Biochemist: The target is killer cell lectin-like receptor subfamily G member 1, from Polypteridae.

Target sequence: MALRIRSCPEWWLLYKENCYYFSTNKSMWNTSREDCRSRGAHLIIVEDQQELDLLRQQSRVHLTFWIGLRKRENWMWNSGEAFNTSRFISDSTDQGDCDCLTQKGMTKLNCSMIHHWICEMTATHL

Starting minibinder: MRRRRRAERRLRALERFLERIEERFVERLDRLEDRMYAELEERGEGDEGSLEFVEEFFYKAYLAARRIRTSLLQRAQRAAARELR

All structures and binding effects here are computed by a model, not measured.

What happens in the first trial, with binder mutations R67S, L84K and R85Y?

Structural biologist: The variant underperforms in silico, so the starting design remains the parent sequence. Binder R67 lies against target W11 and hydrogen-bonds to the backbone of F22. Serine keeps only the W11 contact, probably for lack of reach. The other mutations lose light contacts with target I5 and L126, and the whole binder shifts, so the cause may be shared.

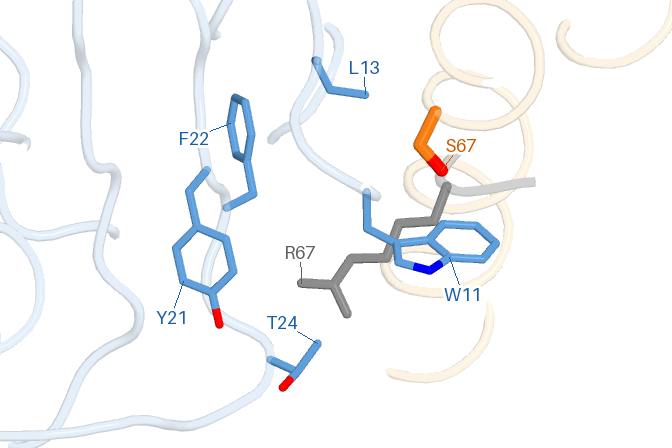
R67S near target W11, L13, Y21, F22 and T24, with the old side chain gray, the new one orange and target residues blue. Here and below, any dashes link polar atoms that lie close in one sampled model; the discussion ignores those that don't recur across predictions.

Biochemist: What about L11S, E52Y and E55Q?

Structural biologist: They are predicted to bind far more weakly, with no reliable placement of the binder. In the parent sequence, L11 rests on target I5 and E52 forms a salt bridge with target K26. Removing that hydrophobic bulk and negative charge could cost both contacts.

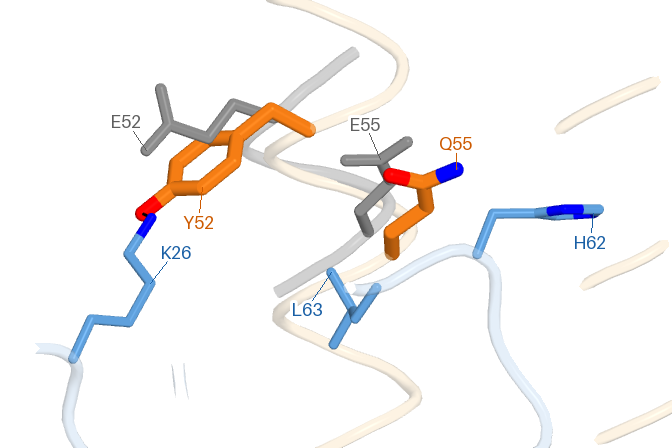
E55Q and E52Y beside target K26, H62 and L63.

Biochemist: And E8Q with V26N?

Structural biologist: This pair outperforms in silico and enters the parent sequence. Binder position 8 trades a salt bridge with target R4 for packing against L3, while position 26 still grazes target R60. Elsewhere, binder R4, L63 and R66 gain contacts with target M1, F22 and L13, respectively, as some others disappear. The benefit may come from this broader resettling.

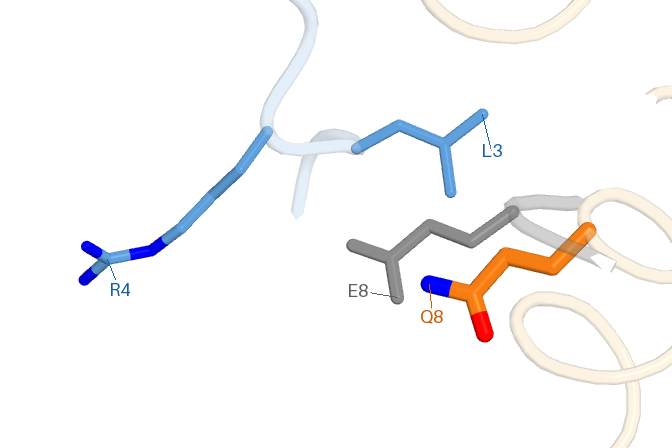
E8Q with target L3 and R4.

Biochemist: How do E55Y and Q77E fare on that background?

Structural biologist: The modelled interaction gets much weaker, leaving no trustworthy structure. Binder E55 only brushes target H62 and L63, while Q77 sits against target I5. A charge may be unwelcome beside that hydrophobic residue, but the trial doesn't separate the mutations.

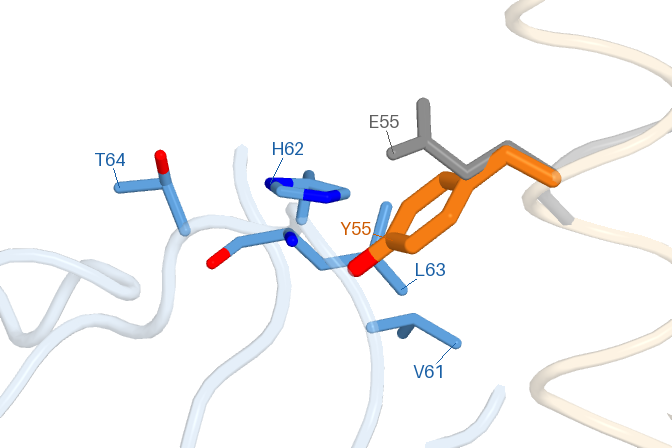
E55Y overlaid on the earlier pose, near target V61, H62, L63 and T64.

Biochemist: Suppose E55Y comes with T70S and A81L instead?

Structural biologist: That is also expected to reduce affinity sharply. Beforehand, binder T70 touches target L13, and A81 skims target L3 and I5. The variant cannot be placed reliably, so its contacts offer no explanation.

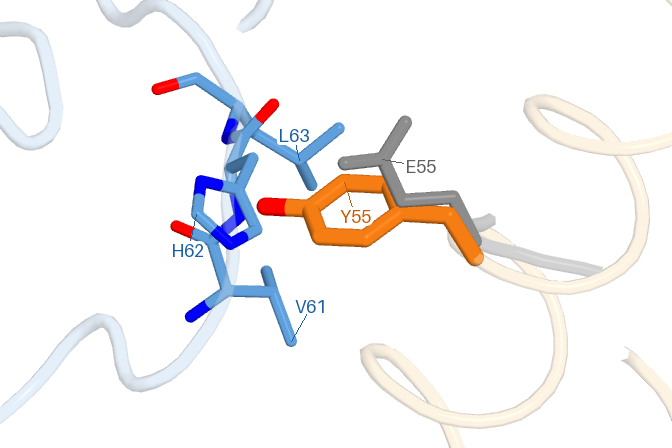
E55Y superimposed on the earlier pose, beside target V61, H62 and L63.

Biochemist: What do L11Y, K60P and L63K do?

Structural biologist: They underperform badly in silico, and the binding geometry is uncertain. Binder L63 normally meets target F22, a hydrophobic pairing that lysine would probably suit poorly. Proline at 60 may also distort the binder's second helix, which supplies most of the interface.

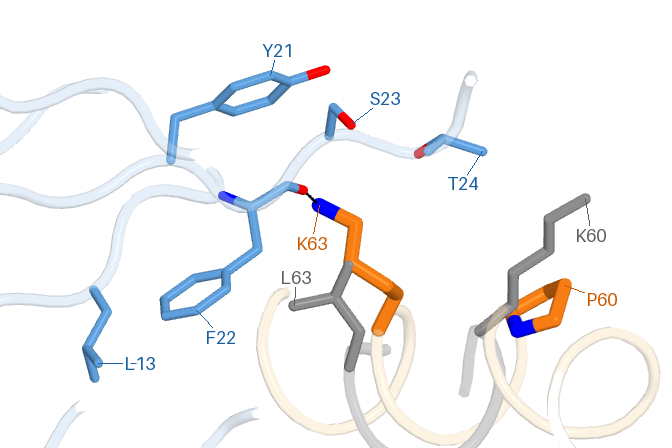
L63K and K60P with target L13, Y21, F22, S23 and T24.

Biochemist: How about R4K, T70Y and L84E?

Structural biologist: Predicted binding is weaker. Binder R4 contacts target M1, A2 and L3, whereas lysine holds only M1. Glutamate at 84 gives up most of leucine's hydrophobic contact with target L3, and the bulkier side chain at 70 moves from target L13 to L14. Any of these could contribute.

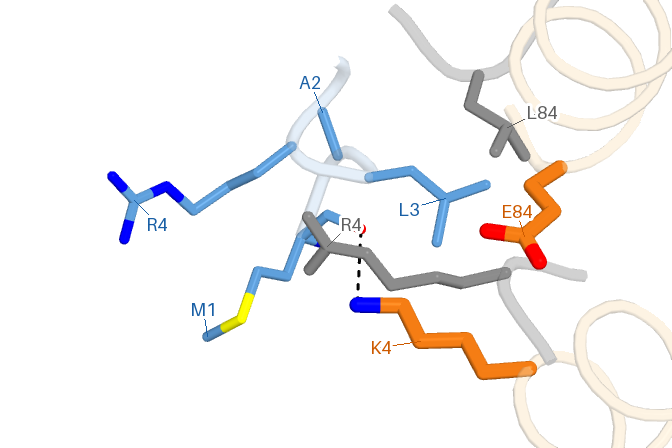
R4K and L84E alongside target M1, A2, L3 and R4.

Biochemist: What comes of pairing Y59F with Q77E?

Structural biologist: Expected affinity falls steeply. Binder F59 still nestles against target L63, F65 and H116, but without tyrosine's hydroxyl it loses the hydrogen bond to the S23 backbone. Binder E77 stays on target I5, now bringing a charge. Either the lost bond or that charge might be responsible.

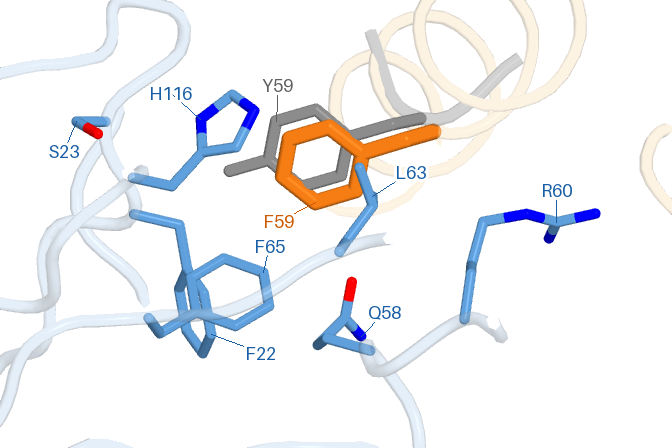
Y59F among target F22, S23, Q58, R60, L63, F65 and H116.

Biochemist: And the trial with A7K, E52K and L63E?

Structural biologist: The modelled interaction becomes far weaker, with no dependable arrangement. Binder A7 has no stable contact to lose, but E52K puts a positive charge where the salt bridge to target K26 forms, and L63E replaces the hydrophobic partner of target F22 with an acid. Both are plausible liabilities.

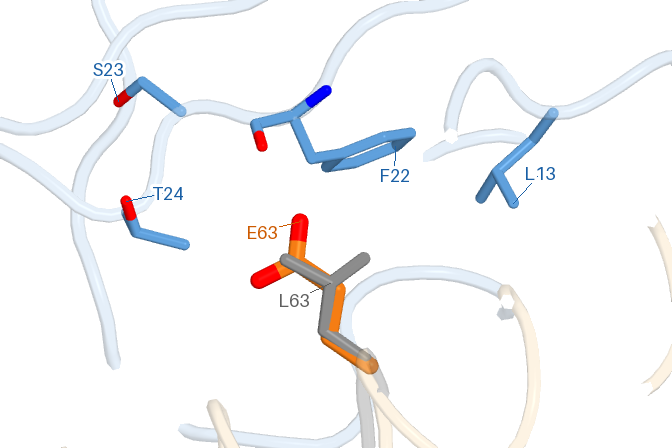
L63E laid onto the earlier pose, near target L13, F22, S23 and T24.

Biochemist: What is the effect of E55F, Y62F and L84R?

Structural biologist: They are predicted to bind much more weakly. In the parent sequence, Y62 leans on target R60 and L84 on target L3. Arginine may suit that leucine poorly, but without a credible pose its effect and those of the phenylalanines stay unclear.

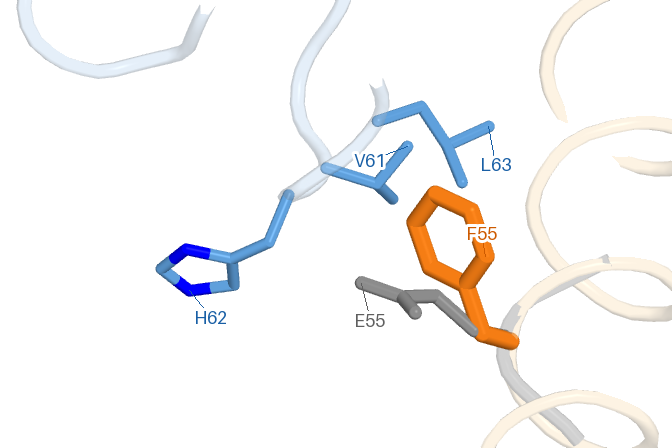
E55F mapped onto the earlier pose, beside target V61, H62 and L63.

Biochemist: Where do A7L, R66A and T70S lead?

Structural biologist: They are expected to enhance affinity, and all three join the parent sequence. Binder S70 keeps threonine's contact with target L13 and adds hydrogen bonds to the backbone of W12 and L14. Binder A66 still touches target L13, Q74 gains target L14, and L7 has no lasting partner. Smaller side chains may let the helix settle against this target strand, although no mutation is tested alone.

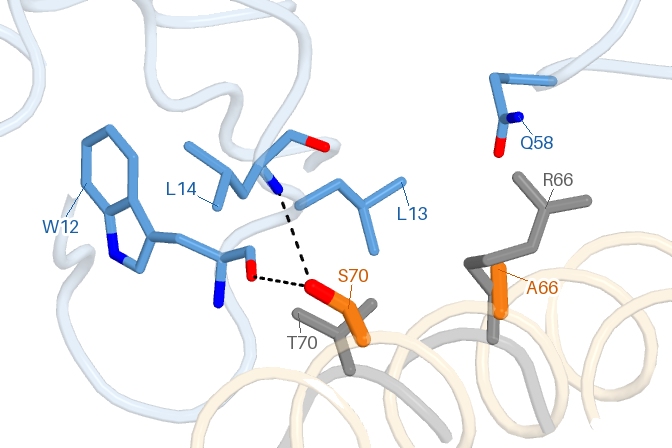
T70S and R66A with target W12, L13, L14 and Q58.

Biochemist: What about E48P and L73I?

Structural biologist: Predicted binding is essentially unchanged, so neither is kept. Neither position consistently touches the target before or after, which may explain the tolerance. Binder S70 loses its bond to target W12 while binder R4 regains target M1.

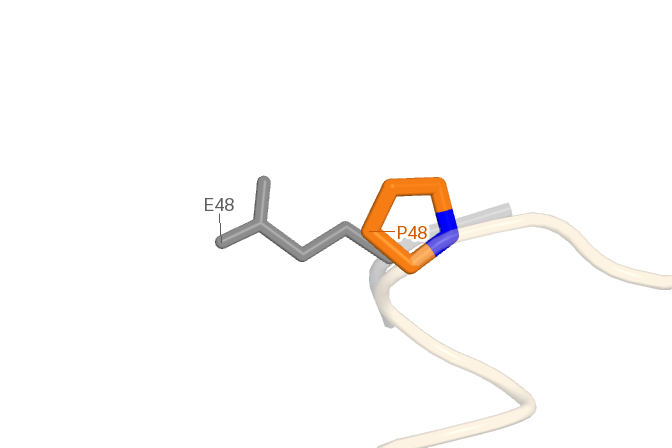
E48P, with no target residue close enough to draw.

Biochemist: And E55Y, Y59F and L73I together?

Structural biologist: They perform about the same in silico, and the parent sequence stays. Binder Y55 lies more fully against target H62 and L63 than glutamate does. F59 loses the bond to target S23 but adds contact with F22. So both aromatic mutations can be tolerated here, perhaps because extra packing offsets the missing bond.

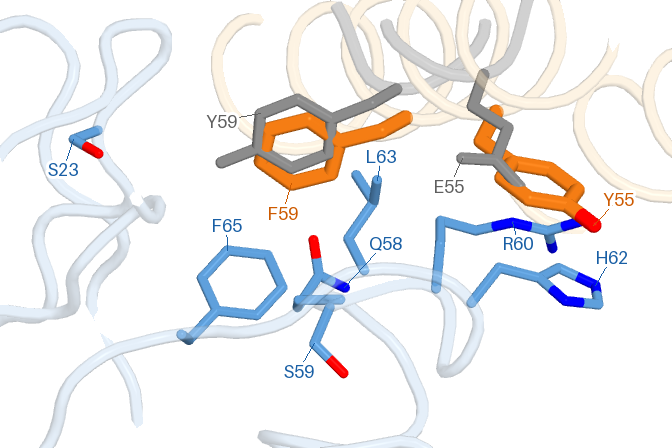
Y59F and E55Y near target S23, Q58, S59, R60, H62, L63 and F65.

Biochemist: How does E55Y do with Q77E and A81L?

Structural biologist: That combination greatly underperforms in silico and yields no reliable complex. Since E55Y is tolerated in the previous trial, suspicion falls on binder positions 77 and 81. Both face target I5, where added charge or bulk may fit poorly.

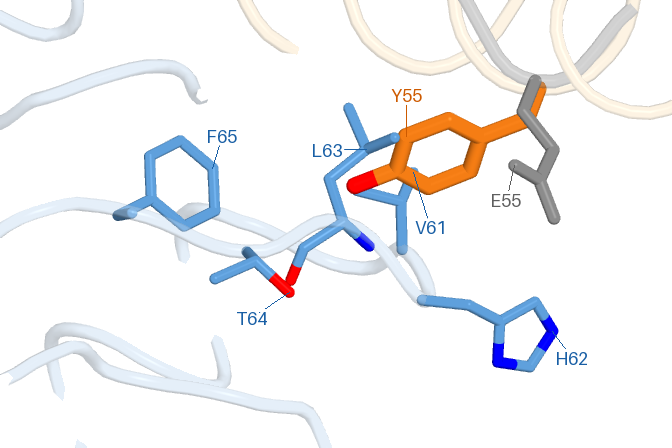
E55Y placed on the earlier pose, with target V61, H62, L63, T64 and F65.

Biochemist: What happens with Q8M, R67W and S70I?

Structural biologist: The modelled interaction gets weaker. Binder M8 keeps the contact with target L3. W67 still covers target W11 and L13 but loses arginine's hydrogen bonds to the W11 and F22 backbone. I70 touches target L14 without serine's bonds to W12 and L14. Packing alone seemingly cannot replace these polar anchors.

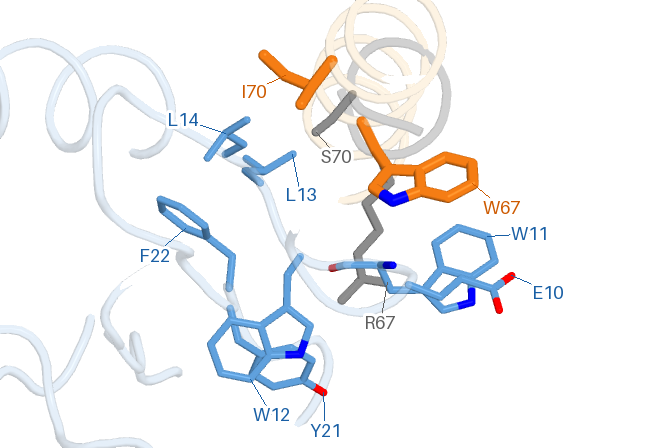
R67W and S70I beside target E10, W11, W12, L13, L14, Y21 and F22.

Biochemist: And Y59F with Q77E on the current parent sequence?

Structural biologist: They are again expected to reduce affinity. Binder F59 lacks the bond to target S23, and E77 now only grazes target I5, R6 and L14. Every variant containing Q77E underperforms, while Y59F is tolerated in another combination, making glutamate the likelier cause.

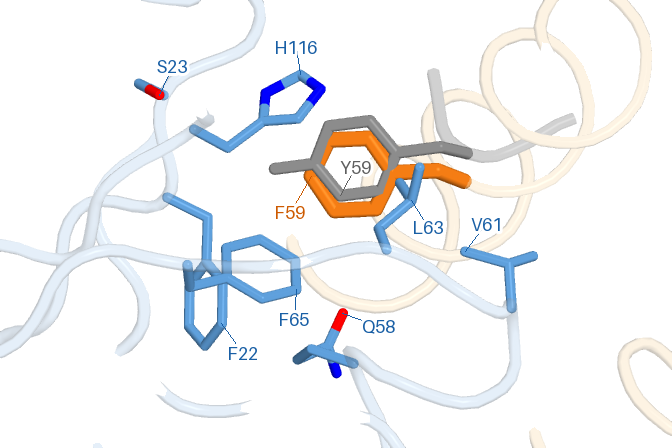
Y59F amid target F22, S23, Q58, V61, L63, F65 and H116.

Biochemist: Which design comes out best overall?

Structural biologist: The one carrying A7L, E8Q, V26N, R66A and T70S, which is predicted to bind more tightly than the start.

Its sequence: MRRRRRLQRRLRALERFLERIEERFNERLDRLEDRMYAELEERGEGDEGSLEFVEEFFYKAYLAAARIRSSLLQRAQRAAARELR

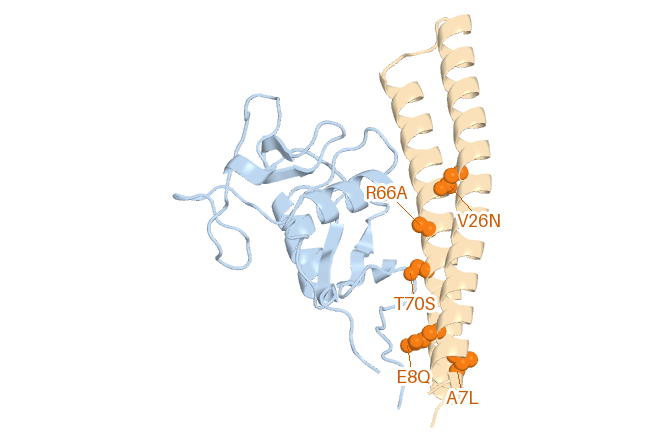
The final complex, with the target pale blue, the binder pale orange and side chains that differ from the start as orange spheres.

Biochemist: So what does this target want from a binder?

Structural biologist: The predictions favor a helix combining hydrogen bonds to the target's backbone with hydrophobic packing. Binder R67 bonds to target W11 and F22, S70 to W12 and L14, and Q74 to C8. Small residues at 66 and 70 appear to suit target L13, an aromatic ring at 59 fits target L63, F65 and H116, and leucine at 63 covers target F22.

Around that center, binder E52 and E56 pair with target K26, D30 with target R60, and R75 with target E10. Binder R4, Q8 and L84 gather around target L3, and neutral Q77 rests on target I5.

The predictions disfavor charges at binder positions 63, 77 and 84, bulk at 70, proline at 60, and losing R67 or E52. Because the mutations come in groups, each of those preferences remains an inference.